Mutating a nanobody against the RelE toxin

The target is the addiction module toxin RelE from Hymenobacter, or possibly one domain of it.

Target sequence: MQILTKKVLRDYANTQHPDVAEALLEWFEMTEAAEWQTAAEVPARYVGNNRYVFNIMGNRFRLIVRIFFPAYQVYVRFLGTHAEYDRIPDVKVV

Starting nanobody, numbered sequentially rather than by an antibody scheme: DVQLVESGGGLVQPGGSLRLSCAASGRTFGTSFMGWFRQAPGKEREFIGAIDWSLGDAYYALSEYGRFTISRDNSKNTLYLQMNSLRPEDTAVYYCAAASDESAIYKGGADYWGQGTLVTVSS

Backbone model:
Amino acid sequence: MQILTKKVLRDYANTQHPDVAEALLEWFEMTEAAEWQTAAEVPARYVGNNRYVFNIMGNRFRLIVRIFFPAYQVYVRFLGTHAEYDRIPDVKVV
Amino acid sequence: DVQLVESGGGLVQPGGSLRLSCAASGRTFGTSFMGWFRQAPGKEREFIGAIDWSLGDAYYALSEYGRFTISRDNSKNTLYLQMNSLRPEDTAVYYCAAASDESAIYKGGADYWGQGTLVTVSS
Repeated sequence: MQILTKKVLRDYANTQHPDVAEALLEWFEMTEAAEWQTAAEVPARYVGNNRYVFNIMGNRFRLIVRIFFPAYQVYVRFLGTHAEYDRIPDVKVV
Repeated sequence: DVQLVESGGGLVQPGGSLRLSCAASGRTFGTSFMGWFRQAPGKEREFIGAIDWSLGDAYYALSEYGRFTISRDNSKNTLYLQMNSLRPEDTAVYYCAAASDESAIYKGGADYWGQGTLVTVSS
């Protein structure tokens, strides 16, 4: 898959949470090597409207993406702590 | 039937910006995806990007990511293409397209096409 963008996630780690950086690199490697063609293949929780929620660094962080399967593209929508994620009113529209 | 009419094309200098519009008439809500394509002289038609009409989620050809933005206005049944940092190689006829299938719009198998609008990027 292609991640759009890794820069957004690196900037989050560099400016707010240096502790998430290694876990993000692991997620990049897994995701870039993957060729997901269906929702069932994505190792994340589907929350509707093509949005998927990954746990990053155990339960410490949440990453919300949307996926365009025909072009193998993963669009970053949100990265934050578990507490920041819990305050999202409707994760399906992030 | 759906009718698509592009506008906003013209002559622009390199580094300039243009916004294209695609006015849709007829039943646009039954068409799940709308997108932009272009065809340069002597080249095949190429995909620029598309939008899921109901969600407003846009998807782009990798070569166009970051310079072009696709948006829509539901109240006007209008699709937009904002083009920034234009280059001479962006010179082409730009087409609006609509499809019911995500894979079809990406592969150029759209159900409806506009007539096109010419964009020329030249000093």

Every structure and binding outcome here is computed, not measured.

The first candidate puts leucine in place of Tyr106, in the nanobody's CDR3 loop, and predicted binding is much weaker. In the starting design, the tyrosine rests against the target's Phe68, Pro70 and Ala71, a nonpolar patch where a strand gives way to a helical segment. With leucine, the model cannot place the nanobody reliably, which suggests that being hydrophobic is not enough here. The starting design remains the incumbent, the best design so far and the base for the next mutation.

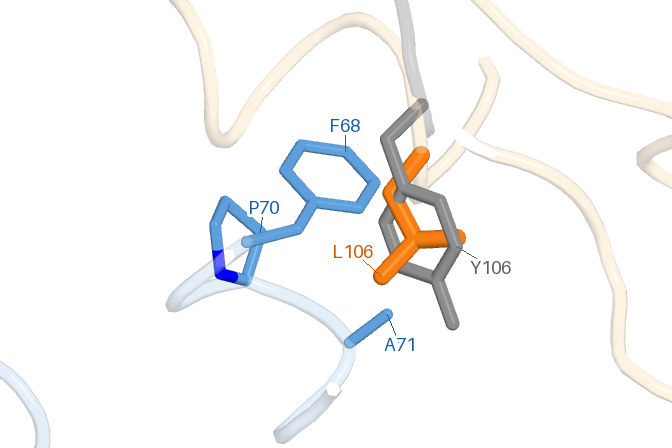
Leucine (orange) in place of the binder's Tyr106 (gray), with the target's Phe68, Pro70 and Ala71 in blue. Only one of the repeated predictions is pictured each time, with dashes for its possible hydrogen bonds; a bond that most other predictions lack is treated as absent in the text.

Tyrosine in place of Asp57, in CDR2, is predicted to impair binding severely. The aspartate forms a salt bridge with the target's Arg51 and lies against Arg66, both on strands. The mutant has no dependable docked structure, so the cause is uncertain, but it gives up a negative charge beside positive side chains and adds considerable bulk.

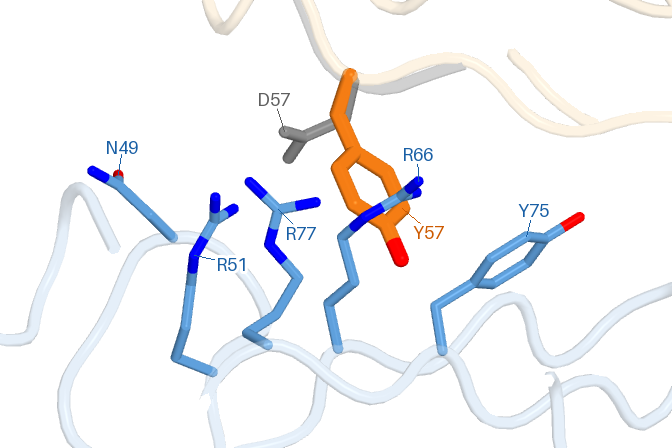
Tyrosine in place of Asp57, overlaid on the incumbent's complex, with target residues Asn49, Arg51, Arg66, Tyr75 and Arg77.

With threonine in place of Tyr59, also in CDR2, the nanobody is far less likely to bind, by the model. The tyrosine ring nestles against the target's Phe68 and Tyr75, aromatic residues on its strands. Threonine is probably too short to cover that surface, and no convincing complex emerges.

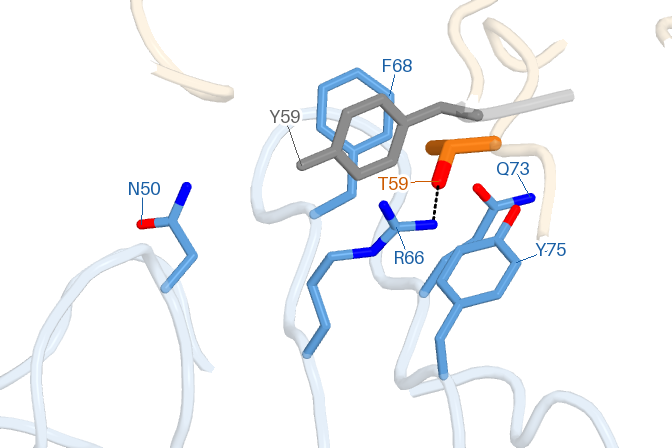
Threonine in place of Tyr59, with target residues Asn50, Arg66, Phe68, Gln73 and Tyr75.

Isoleucine in place of Tyr106 comes out behind in the prediction. The setback is smaller than with leucine, but the nanobody's position is again uncertain. A branched aliphatic side chain seems a poor substitute for a broad, flat ring against the target's Phe68, Pro70 and Ala71.

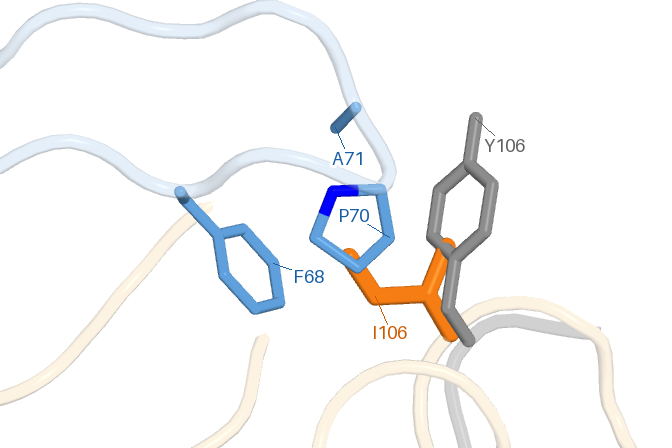
Isoleucine in place of Tyr106, with the target's Phe68, Pro70 and Ala71.

The next candidate has glutamate in place of Asp52, in CDR2, and predicted binding is improved. The mutation keeps the negative charge and lengthens the side chain by one carbon. Neither residue touches the target consistently, so the contacts do not explain the gain. This candidate becomes the incumbent, and Glu52 is carried forward.

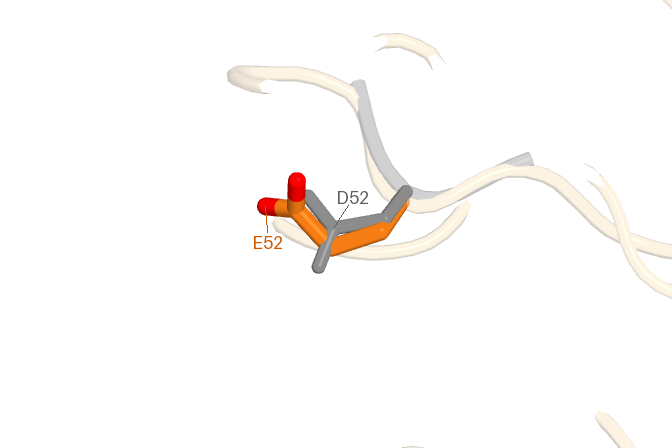
Glutamate in place of Asp52, with no target residue near enough to be drawn.

Phenylalanine in place of Leu55, in CDR2, reduces predicted binding. Both side chains lean on Asn49, in a target loop, but elsewhere the binder's framework residue Tyr65 loses touch with the target's Leu4. A small polar asparagine may offer little to a larger ring, and accommodating that ring could shift the nanobody. Leu55 stays.

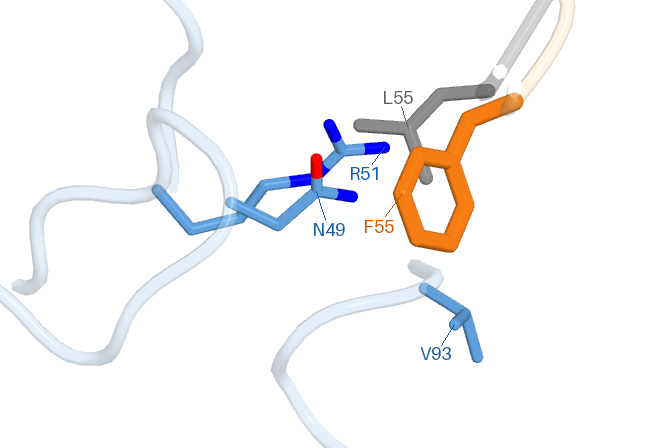
Phenylalanine in place of Leu55, with target residues Asn49, Arg51 and Val93.

Asparagine in place of Asp57 leaves predicted binding far weaker. Where the aspartate pairs with the target's Arg51 and touches Arg66, the mutant yields no trustworthy arrangement. Asparagine is nearly the same size and shape as aspartate but is neutral. Taken with the tyrosine result, this points to the negative charge as the feature that matters, and the incumbent keeps Asp57.

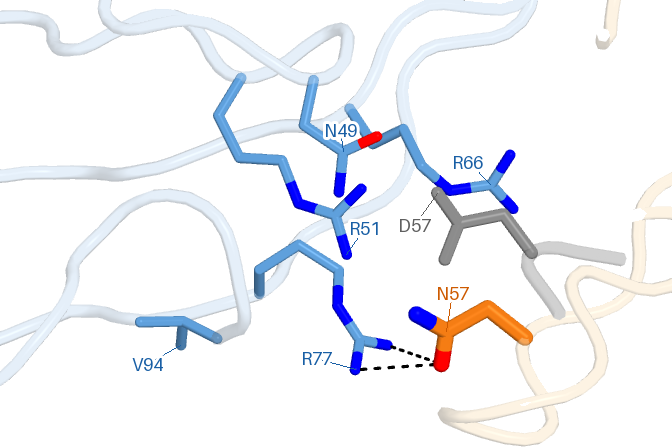
Asparagine in place of Asp57, with target residues Asn49, Arg51, Arg66, Arg77 and Val94.

With leucine in place of Glu102, in CDR3, predicted binding is essentially unchanged. Glutamate lies against the target's Phe68 and Pro70, whereas leucine keeps only Phe68. Meanwhile, the binder's Tyr59 gains packing against the target's Arg66. The loss and the gain may offset each other, and the mutation is not adopted.

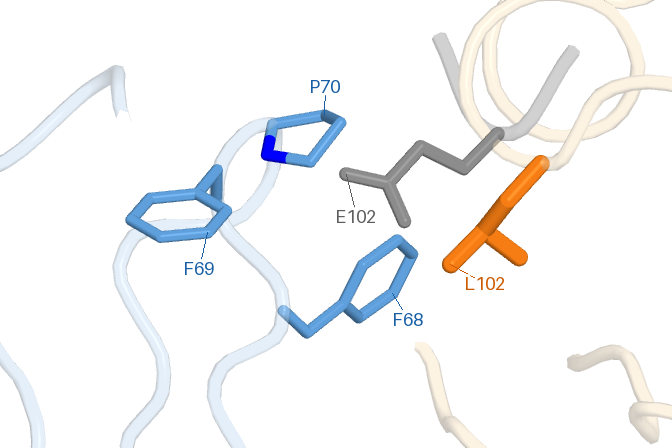
Leucine in place of Glu102, with the target's Phe68, Phe69 and Pro70.

Phenylalanine in place of Glu102 makes the nanobody less likely to bind, by the model. Like leucine, it meets the target's Phe68 and loses Pro70, but this time nothing is gained elsewhere. Pairing an aromatic ring with an aromatic neighbor is not automatically helpful, and this one may be too bulky for the position. The incumbent stands.

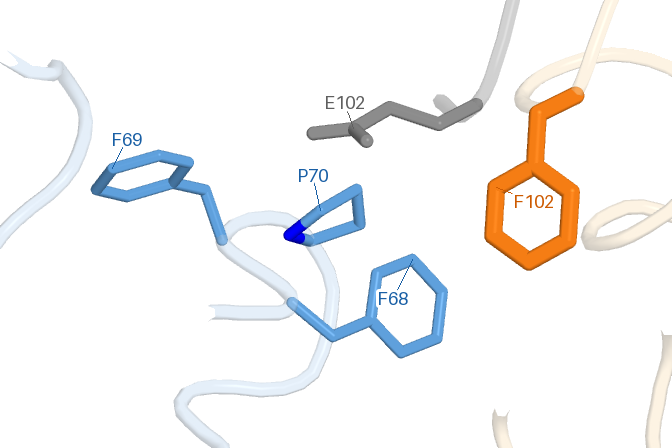
Phenylalanine in place of Glu102, with the target's Phe68, Phe69 and Pro70.

Arginine in place of Tyr106 comes out far behind in the prediction. The model finds no well-defined complex for it. A flexible, positively charged side chain is plausibly a poor match for the nonpolar surface that tyrosine covers at the target's Phe68, Pro70 and Ala71.

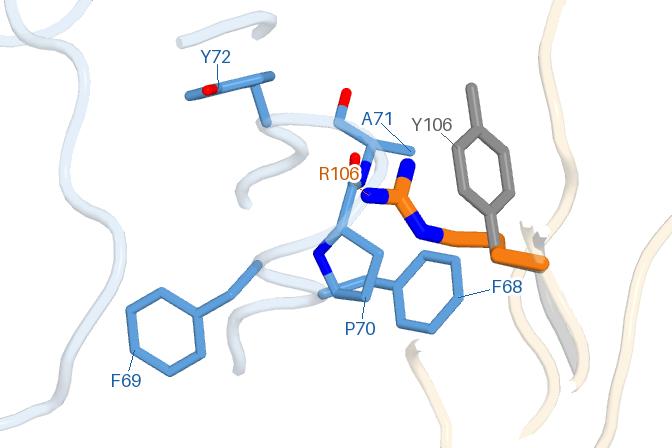
Arginine in place of Tyr106, overlaid on the incumbent's complex, with target residues Phe68, Phe69, Pro70, Ala71 and Tyr72.

Phenylalanine in place of Tyr106 is predicted to impair binding. The ring still sits against the target's Phe68, Pro70 and Ala71, which supports the idea that an aromatic side chain holds this part of the interface together. However, the incumbent's hydrogen bond from binder Tyr59 to target Asn50 disappears. The mutation removes only a hydroxyl group, so that group appears to matter too, perhaps indirectly. Tyr106 is retained.

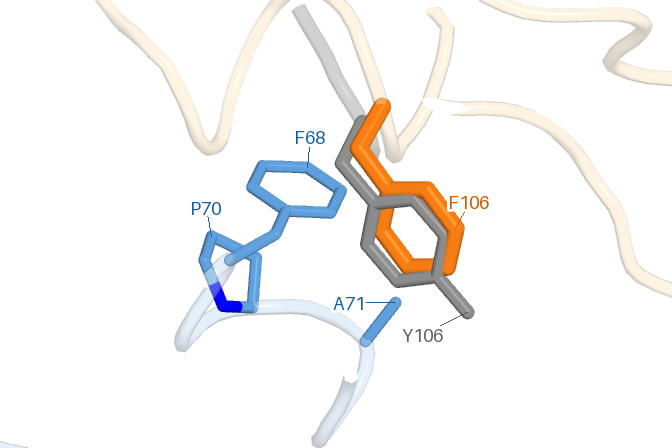
Phenylalanine in place of Tyr106, with the target's Phe68, Pro70 and Ala71.

With aspartate in place of Glu102, predicted binding is stronger. The shorter acid preserves contact with the target's Phe68 and Pro70, and the binder's Tyr59 now presses against the target's Arg66. Leucine brings that same gain but gives up Pro70, so the advantage may lie in having both at once. Aspartate forms no salt bridge here, which suggests a matter of fit. Asp102 joins Glu52 in the new incumbent.

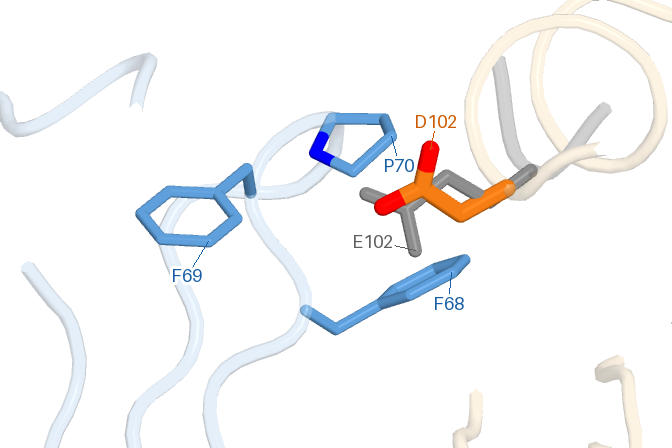
Aspartate in place of Glu102, with the target's Phe68, Phe69 and Pro70.

Arginine in place of Tyr106, now with Asp102 present, sharply reduces predicted binding. As before, removing the ring from the target's Phe68, Pro70 and Ala71 leaves the model unsure where the nanobody belongs. Shortening the nearby acid does not appear to make arginine any more acceptable, and the incumbent is unchanged.

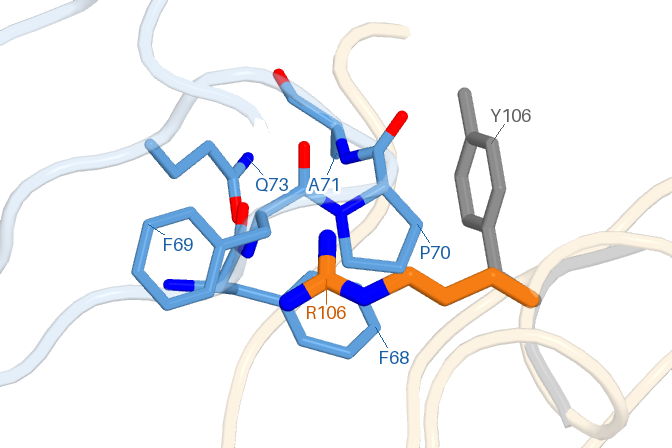
Arginine in place of Tyr106, overlaid on the incumbent's complex, with target residues Phe68, Phe69, Pro70, Ala71 and Gln73.

Tryptophan in place of Phe33, in CDR1, comes out ahead in the prediction. Phenylalanine makes no lasting contact with the target, but the larger tryptophan reaches its Phe68, a residue already touched by the binder's Tyr59, Asp102 and Tyr106. The likely benefit is fuller burial of that hydrophobic ring. Trp33 is carried forward with Glu52 and Asp102.

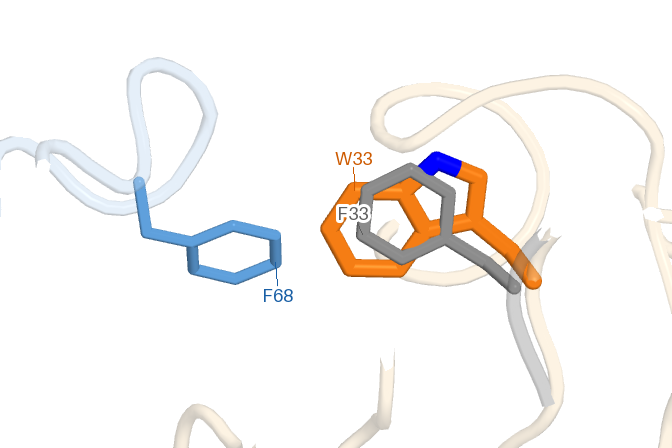
Tryptophan in place of Phe33, with the target's Phe68.

Leucine in place of Asp102 makes the nanobody much less likely to bind, by the model. Leucine touches the target's Phe68 but loses Pro70, and the binder's Trp33 also parts from Phe68. The earlier, neutral result for leucine comes from a comparison with glutamate, in a design without Trp33. This incumbent seems to have more to lose, namely the advantage of aspartate and the tryptophan contact, and it stays in place.

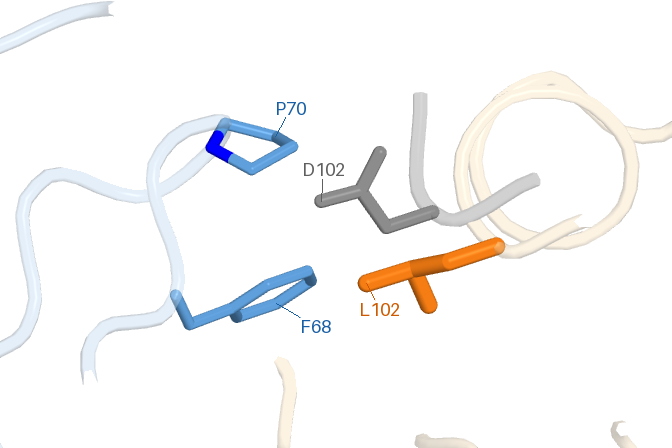
Leucine in place of Asp102, with the target's Phe68 and Pro70.

Isoleucine in place of Asp102 gives far weaker predicted binding. The pattern matches leucine: the new side chain keeps the target's Phe68 and drops Pro70, while the binder's Trp33 no longer reaches Phe68. A new contact between binder Tyr65 and target Tyr75 does not make up the difference. A bulkier nonpolar residue here may disturb how the binder's side chains fit around Phe68, and Asp102 is kept.

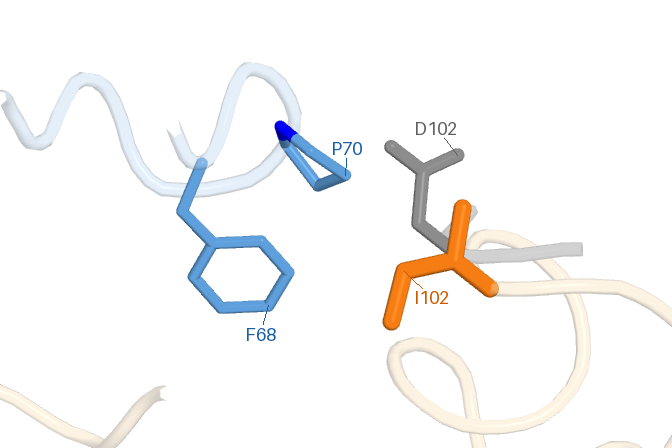
Isoleucine in place of Asp102, with the target's Phe68 and Pro70.

The best design overall has tryptophan in place of Phe33, glutamate in place of Asp52 and aspartate in place of Glu102. Its predicted binding is much stronger than that of the starting nanobody, and its interface is modelled with confidence.

Final sequence: DVQLVESGGGLVQPGGSLRLSCAASGRTFGTSWMGWFRQAPGKEREFIGAIEWSLGDAYYALSEYGRFTISRDNSKNTLYLQMNSLRPEDTAVYYCAAASDDSAIYKGGADYWGQGTLVTVSS

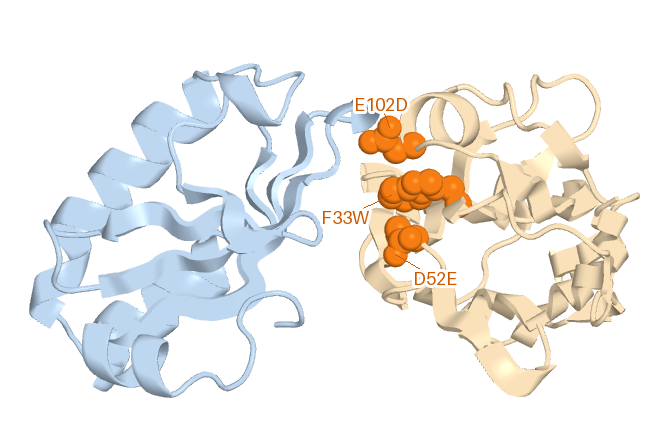
The whole final complex, with the target in pale blue, the binder in pale orange, and the mutated Trp33, Glu52 and Asp102 side chains as orange spheres.

The predictions favor a binder that surrounds the target's Phe68 with aromatic side chains: Trp33, the framework's Phe47, Tyr59 and Tyr106. At binder position 106, which also covers the target's Pro70 and Ala71, tyrosine is preferred to every replacement tried, even phenylalanine. The binder's Tyr59 combines ring and polar chemistry, lying against the target's Arg66 and Tyr75 and forming hydrogen bonds with Asn50 and Arg66.

They also favor three acidic binder residues, apparently for different reasons. Asp57 supplies a negative charge for the target's Arg51, Asp102 fits compactly against Phe68 and Pro70, and Glu52 helps without an evident contact. Around these, the binder's Ala58 makes a backbone hydrogen bond to the target's Arg66, and Tyr60 does the same with Gln73 and Tyr75. The binder's Leu55, Leu62 and Tyr65 meet the target's Asn49, Gln2 and Leu4, respectively. Of these supporting residues, only Leu55 is tested by mutation.

By the model, the things to avoid are a neutral residue at binder position 57, a small one such as threonine at 59, an aliphatic residue or arginine at 106, and phenylalanine at 55. Bulky hydrophobic side chains are also disfavored at 102 relative to aspartate, even though the target surface there is nonpolar.